# A minibinder against a Schlafen AlbA-2 domain

The target, from a Schlafen AlbA-2 domain-containing protein: MNKDELQLIIEEGEGYRIEFKESMTNIDKELVAFANSSGGRIFLGITDDKETKDVKITNKLKSQVQDIANNCQPLIKIILEEYENILIINIREGEDKPYRCSSGFYLRVGPNSAYKFKI

The starting binder: NNYLEFEAEFKFKDKKGKKVELVEEVSPENFDEVVEELRKEMPDKPPEEIDEVIDFMKLILGL

This is the structural model for those sequences.
Amino acid sequence: MNKDELQLIIEEGEGYRIEFKESMTNIDKELVAFANSSGGRIFLGITDDKETKDVKITNKLKSQVQDIANNCQPLIKIILEEYENILIINIREGEDKPYRCSSGFYLRVGPNSAYKFKI
Amino acid sequence: NNYLEFEAEFKFKDKKGKKVELVEEVSPENFDEVVEELRKEMPDKPPEEIDEVIDFMKLILGL
Repeated sequence: MNKDELQLIIEEGEGYRIEFKESMTNIDKELVAFANSSGGRIFLGITDDKETKDVKITNKLKSQVQDIANNCQPLIKIILEEYENILIINIREGEDKPYRCSSGFYLRVGPNSAYKFKI
Repeated sequence: NNYLEFEAEFKFKDKKGKKVELVEEVSPENFDEVVEELRKEMPDKPPEEIDEVIDFMKLILGL
């Protein structure tokens, strides 16, 4: 990730493969949705209004994200990147669908459609 | 992952931009009826989007 790439992503905004988050809230659901779909990226530290927030990226934060991904069933493989106080979470399309977290299965089909399946 | 039934929540925006929420209990027995209802309630969605949702529900049920 470089500065020009990040700026283009911020200007384009959220989409099918791009999610902006200010906090860890519901990150398990987003991980599952991307794994069940075509994969994507979560940018932790950006608001819905495309403003950056100063999120302190610590080893503890990275470990918490990794633990959440590992606790999904099946586990979700992620790659973490850090750029300018933004934690970028890369999720590839899962090979062993369906994936779930503790609250159920999630599917992302488009930027305005969310589907939840609770057992 | 062969579940006998599950609760499905469908949240989308209609043609006018209004948020719509459907909640259905889904099982192998009523699956065809749920699919028919989805197609009726989501006429503005591309058919391929609805087909992806249907295929995912089949995967959960093991159909």

The binder's first strand pairs with the target through backbone hydrogen bonds to Ala114, Lys116 and Lys118. Its second helix covers a hydrophobic patch formed by the target's Pro98, Phe105, Leu107, Val109, Tyr115 and Phe117. Below, residues numbered above 63 are the target's, and the rest are the binder's unless stated otherwise.

Every structure and outcome here is a computational prediction, untested by experiment. Each candidate is built from, and compared with, the best design so far, called the working design.

## The second helix and the paired strand

The first candidate is L4P/V53I/I60L. Leu4 has no steady target contact, Val53 rests on Tyr115, and Ile60 meets Pro98, Phe105 and Phe117. Computed binding goes up sharply, and this becomes the working design. Pro4 stays clear of the target and the helix positions keep their partners, although Glu49 loses its hydrogen bonds and Met42 leaves Tyr115. Better hydrophobic fit is plausible, but no mutation is isolated.

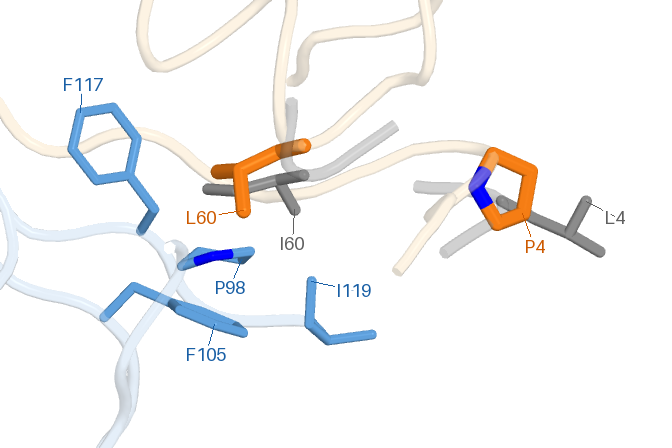
I60L and L4P near Pro98, Phe105, Phe117 and Ile119, with old side chains gray, new ones orange and target residues blue. Here and below, any dashes link polar atoms that lie close in one sampled model; some don't hold up in repeat predictions, and the text doesn't count them.

F10L/K45V/E52K changes a ring lying on Tyr115, a lysine hydrogen-bonded to Ser113 and a glutamate against Val109. Computed binding holds level, so the working design stays. Leu10 reaches Phe117 as well as Tyr115, Val45 gives up the hydrogen bond, and Lys52 still meets Val109. Gains and losses may cancel.

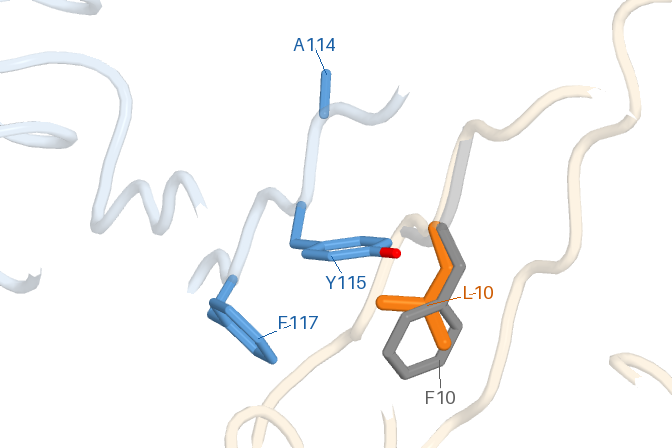
F10L beside Ala114, Tyr115 and Phe117.

In E9R/F12Y/L60V, Glu9 starts out paired with the Lys116 backbone, Phe12 grazes Asn112 and Ser113, and Leu60 sits in the patch. The set is expected to reduce affinity greatly. Val60 trades Phe117 for Ile119, Tyr12 only grazes Asn112, and Arg9 lies against Lys116. A shorter side chain in the patch and neighboring positive charges could both hurt.

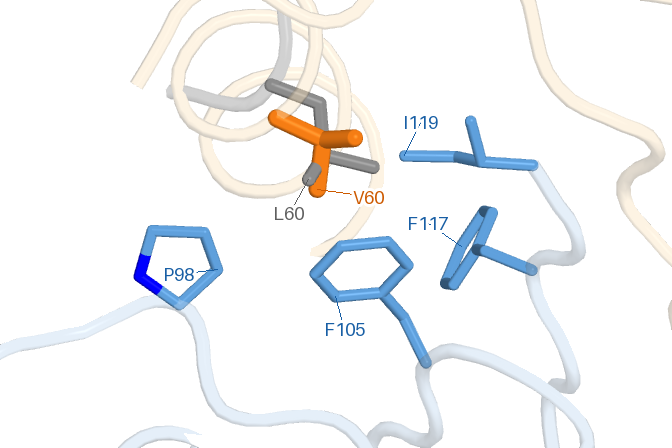
L60V among Pro98, Phe105, Phe117 and Ile119.

F10L now comes alone, replacing the ring on Tyr115. Computed binding goes up, and the mutation is kept. Leu10 spans Tyr115 and Phe117, perhaps fitting between them better than a flat ring. Met42 and Glu49 regain contact with Tyr115, while Lys45 loses its bond to Ser113. This suggests that K45V/E52K offset the benefit earlier.

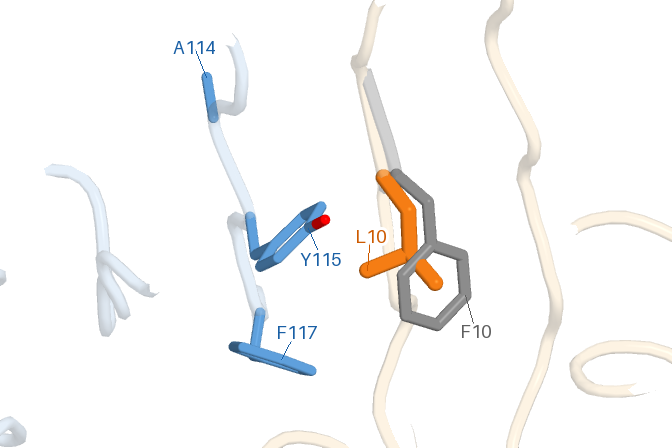
F10L on its own, with Ala114, Tyr115 and Phe117.

E9K/K45V alters the glutamate paired with Lys116 and a lysine that now only brushes Tyr115. Computed binding goes down. The backbone bond survives, but Phe12 leaves Ser113 and Met42 leaves Tyr115. Lysine may be unwelcome beside Lys116, though Val45 could share the blame.

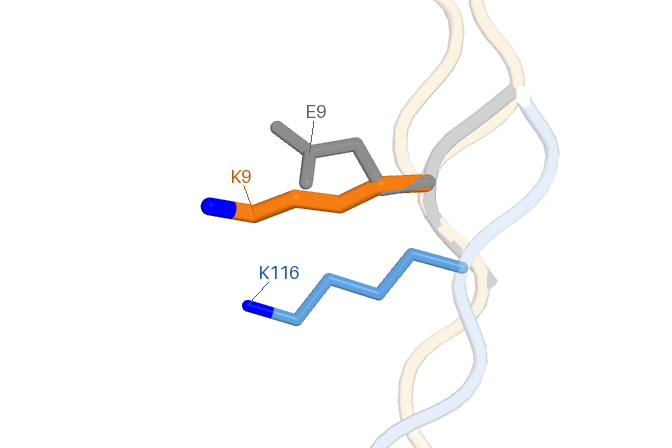
E9K next to Lys116.

## The N-terminus and the aromatic patch

E5L replaces a loop glutamate that skims Ile119. Expected affinity is essentially unchanged, and the mutation is not kept. Leu5 also just skims Ile119, so it probably buries little surface.

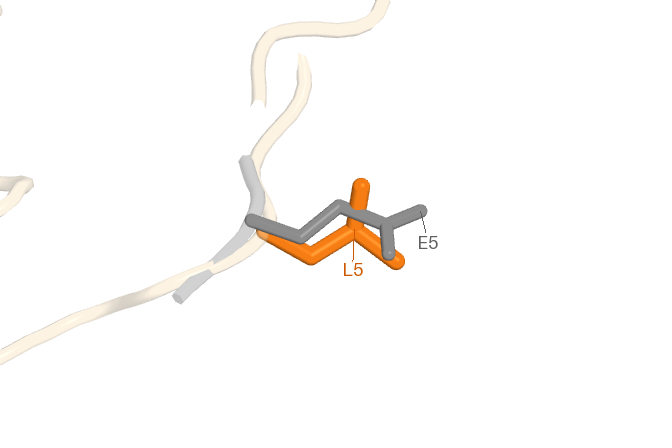
E5L, with no target residue close enough to draw.

E9N/L10M/M57K involves the Lys116 pairing, the leucine across Tyr115 and Phe117, and a methionine on Phe117. Computed binding falls steeply, and no reliable bound structure emerges. Placing a charged lysine against the aromatic patch is one possible cause.

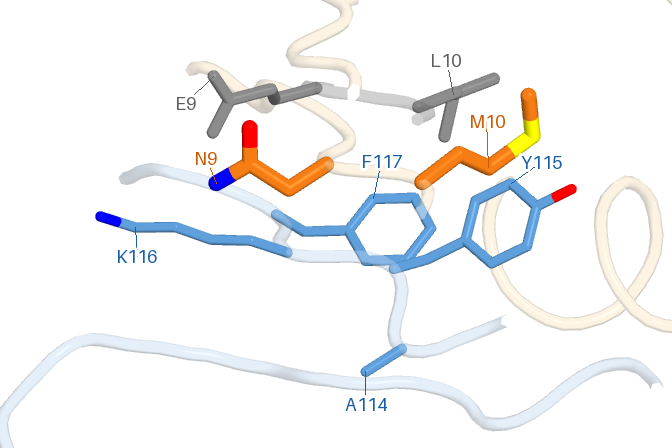
E9N and L10M along Ala114, Tyr115, Lys116 and Phe117.

L10M/E49Q/L60P changes Leu10 again, along with Glu49, which touches Val109 and hydrogen-bonds to Tyr115, and Leu60 in the patch. A large reduction in affinity is expected. The binder cannot be placed with confidence. Proline lacks a backbone NH and may break the helix, although L10M is common to this candidate and the previous one.

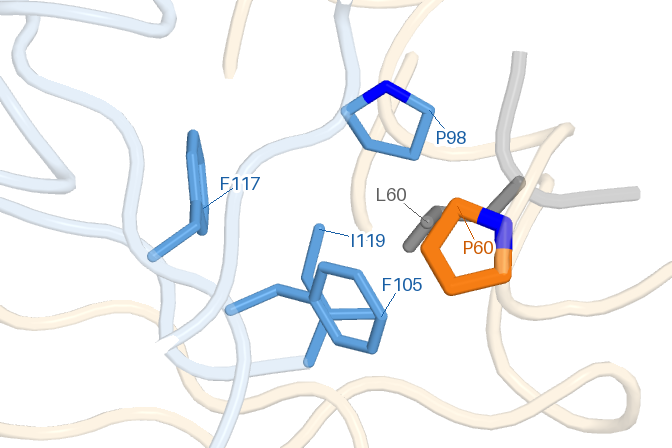
L60P near Pro98, Phe105, Phe117 and Ile119.

N1Q lengthens the terminal residue, which rests on Pro98. Computed binding hardly moves, and the working design stands. Gln1 has no steady contact, suggesting that this touch contributes little.

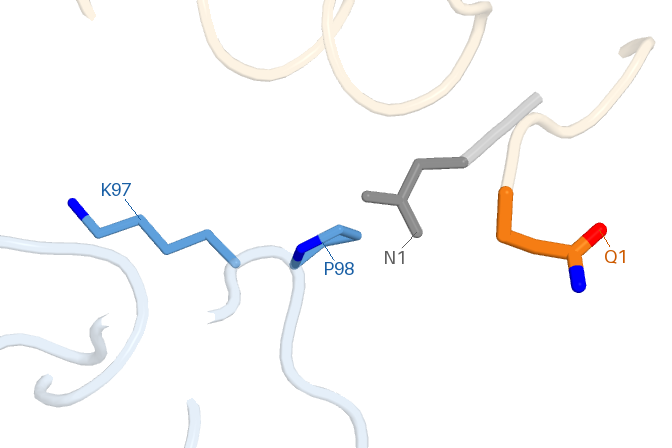
N1Q near Lys97 and Pro98.

Y3I/F6R/L59Y replaces Tyr3 on Phe105 and Ile119, Phe6 on Phe117 and Ile119, and Leu59 on Lys97 and Pro98. Computed binding drops heavily, leaving no trustworthy placement. Lost rings, a charge in the patch or crowding at position 59 could each be responsible.

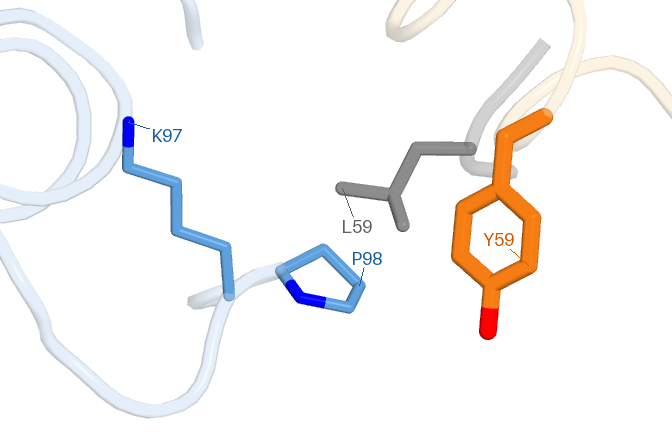
L59Y beside Lys97 and Pro98.

F6M changes only the ring against Phe117 and Ile119. It is expected to leave affinity about the same and is not adopted. Met6 keeps Phe117 but loses Ile119, so a flexible hydrophobic chain appears sufficient here.

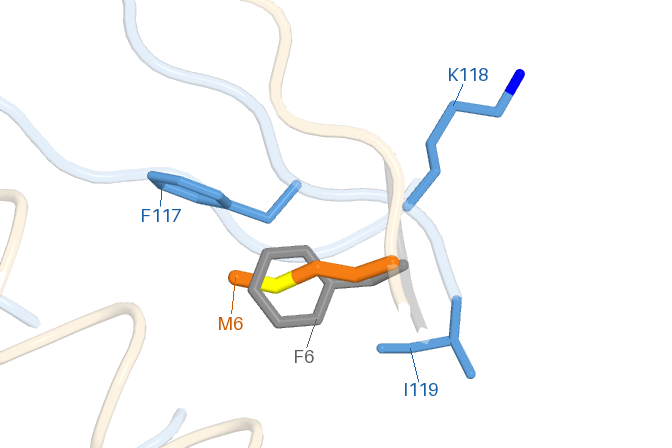
F6M with Phe117, Lys118 and Ile119.

Y3L/K11R alters the tyrosine on Phe105 and Ile119 and the lysine paired with the Ala114 backbone. The pair is expected to reduce affinity markedly. Arg11 preserves the backbone bond, whereas Leu3 makes no steady contact. The missing ring is the likelier cause, though it is not tested alone.

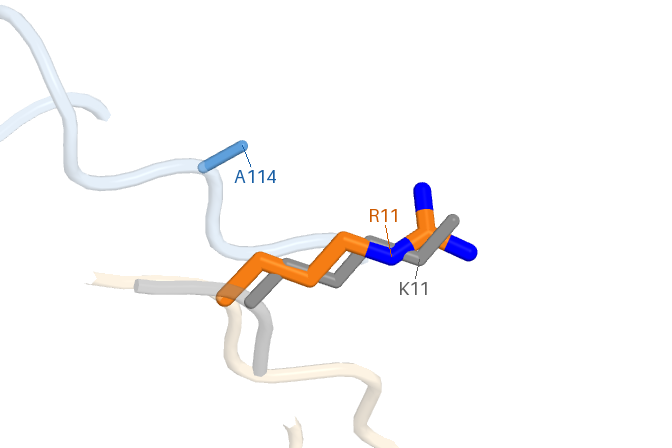
K11R opposite Ala114.

## The helix face and the flanking loops

In K16N/L38I/E52K, Lys16 and Leu38 have no steady target contact, while Glu52 touches Val109. Computed binding is about even, and nothing is carried forward. Lys52 keeps Val109, and Glu7 gains a salt bridge to Lys118. Position 52 seems to tolerate either charge.

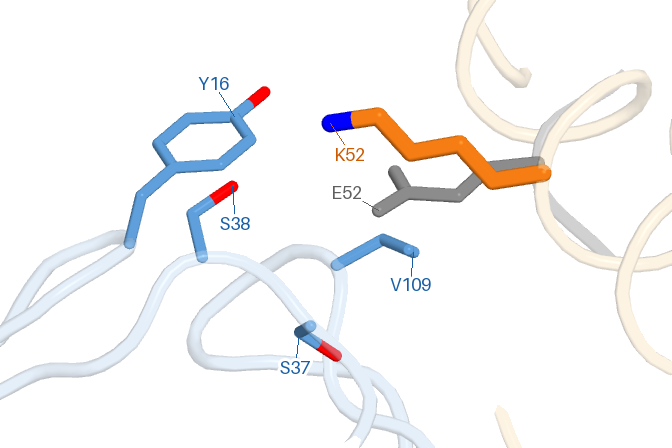
E52K near the target's Tyr16, Ser37, Ser38 and Val109.

Y3K/I53W/F56G changes Tyr3 on Phe105 and Ile119, Ile53 on Tyr115, and Phe56, which reaches the target's Asn36, Pro98, Phe105, Leu107 and Phe117. Computed binding goes far down, with no dependable complex. Glycine would empty the center of the interface and loosen the helix, though the other mutations are also drastic.

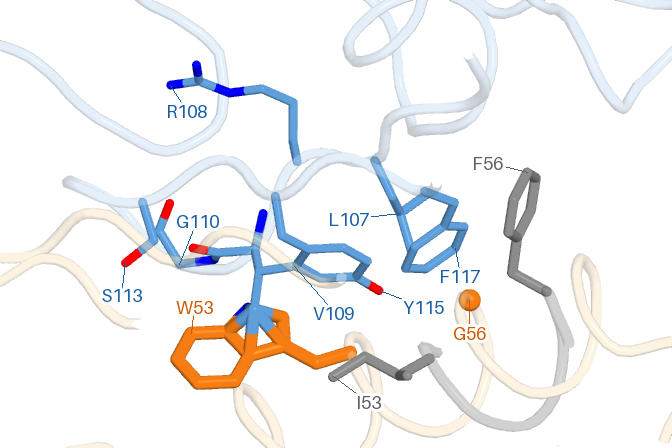
I53W and F56G facing Leu107, Val109, Tyr115 and Phe117.

K45V/L60I replaces the lysine brushing Tyr115 and restores the original residue against Pro98, Phe105 and Phe117. This is expected to reduce affinity. Ile60 keeps those partners, but Lys11 loses its bond to Ala114 and Phe12 leaves Ser113. Branching near the backbone may suit position 60 poorly, although K45V again clouds the comparison.

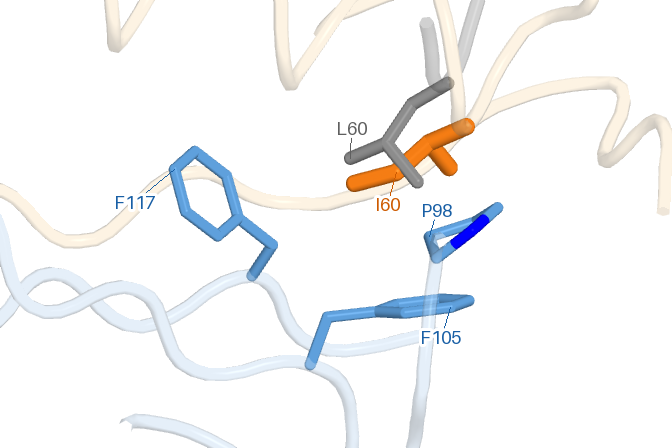
L60I against Pro98, Phe105 and Phe117.

E5Y/F6Y/E52D alters Glu5 near Ile119, Phe6 on Phe117 and Ile119, and Glu52 on Val109. Computed binding goes down substantially. Tyr5 remains peripheral, and the shorter Asp52 only grazes Leu107 and Val109. Tyr6 adds Phe105 while Tyr3 loses both its partners, so one tyrosine may displace the other.

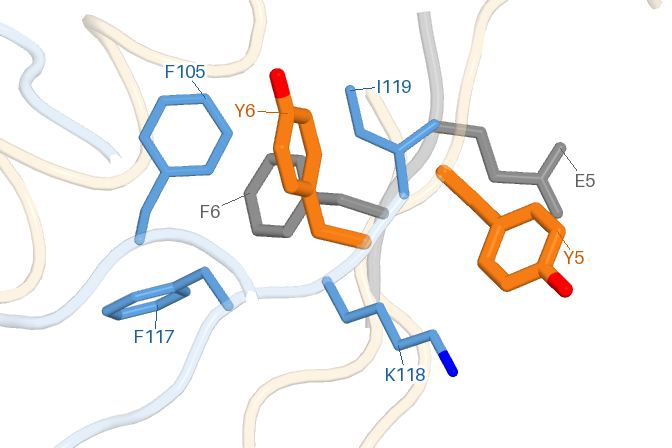
F6Y and E5Y near Phe105, Phe117, Lys118 and Ile119.

E7I/E9H/K45I replaces the glutamates paired with Lys118 and Lys116, plus Lys45 near Tyr115. The expected loss of affinity is large. Both backbone bonds persist, and Phe12 leaves Ser113. The contacts explain little, but removing negative charge opposite the target's lysines may matter.

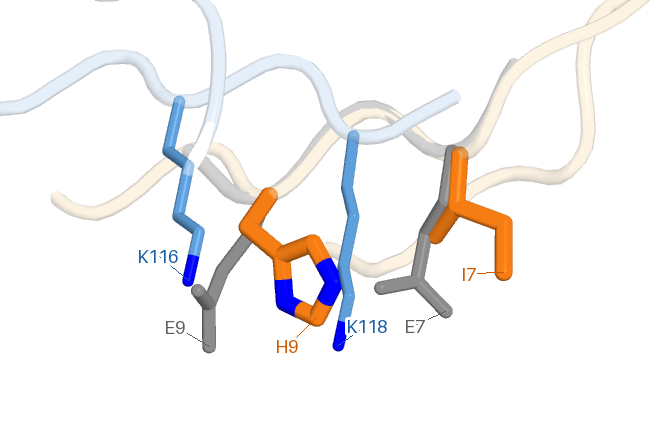
E7I and E9H opposite Lys116 and Lys118.

E5S/E52I changes the glutamates skimming Ile119 and touching Val109. It is expected to enhance affinity and becomes the working design. Ser5 stays peripheral, while Ile52 packs against both Leu107 and Val109. A nonpolar side chain plausibly suits these neighbors better than a charged one, though Ser5 may contribute too.

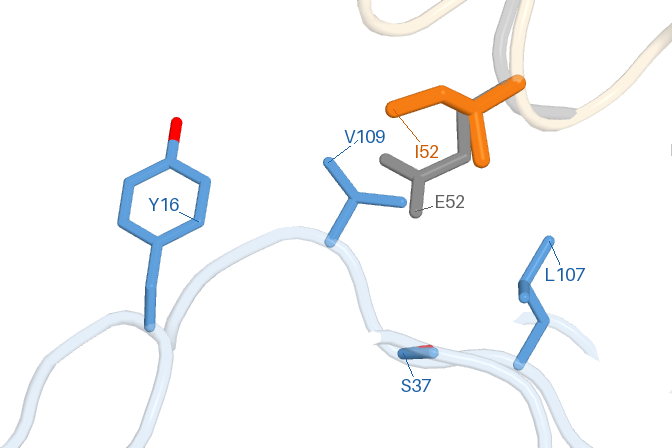
E52I with the target's Tyr16, Ser37, Leu107 and Val109.

F6Y/F12A/K45H alters Phe6 on Phe117 and Ile119, Phe12 on Ser113, and Lys45 near Tyr115. Computed binding goes down a long way. The binder shifts, and Tyr6 now hydrogen-bonds to the target's Asn26 and Glu30. Tyr3 leaves its partners, Ala12 has no steady contact, and His45 only brushes the target. The added hydroxyl may favor polar surroundings, or losing Phe12 may loosen the strand.

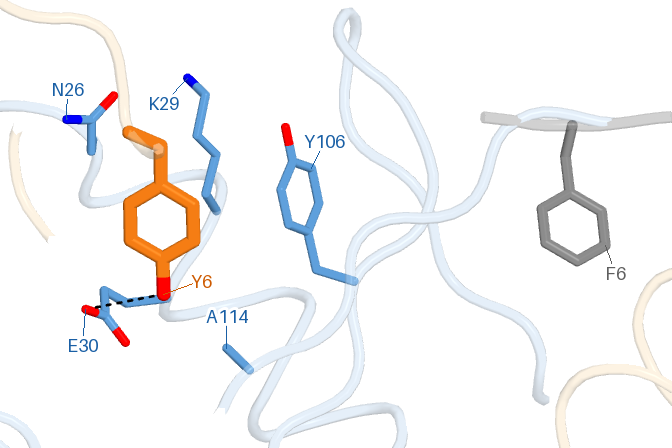
F6Y, with the old binder laid onto the new pose, near the target's Asn26, Lys29, Glu30, Tyr106 and Ala114.

## The whole interface

The best design carries L4P/E5S/F10L/E52I/V53I/I60L. Its interface is confidently modelled, and its computed binding is far above that of the start.

Its sequence: NNYPSFEAELKFKDKKGKKVELVEEVSPENFDEVVEELRKEMPDKPPEEIDIIIDFMKLLLGL

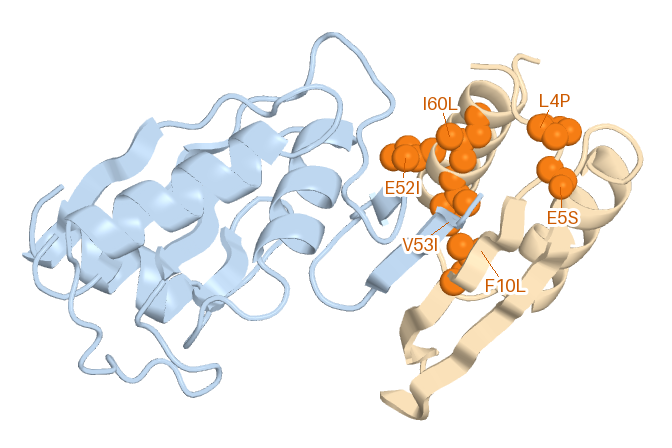
The final complex, with the target pale blue, the binder pale orange and side chains that differ from the start as orange spheres.

The predictions favor a binder that pairs a strand with the target and covers the adjoining patch with nonpolar side chains. Positions 7, 9 and 11 supply the backbone bonds, and glutamate is the safest choice at 7 and 9, opposite the target's lysines. Leucine is preferred to phenylalanine at 10, the only gain traced to a single mutation. Tyr3 appears worth keeping against Phe105 and Ile119, while position 6 accepts phenylalanine or methionine.

On the helix, the favored arrangement centers on Phe56, with Ile52 against Leu107 and Val109, Ile53 on Tyr115, Met57 on Phe117, and leucines at 59 and 60 by Pro98. Positions 1 and 5 seem more forgiving.

The changes to avoid, all inferred from combined mutations, are positive charge at 9, tyrosine at 6, loss of the ring at 3, charged residues in the patch's core, and glycine or proline in the helix. Position 60 also fares poorly with valine or isoleucine, and no candidate that replaces Lys45 improves computed binding.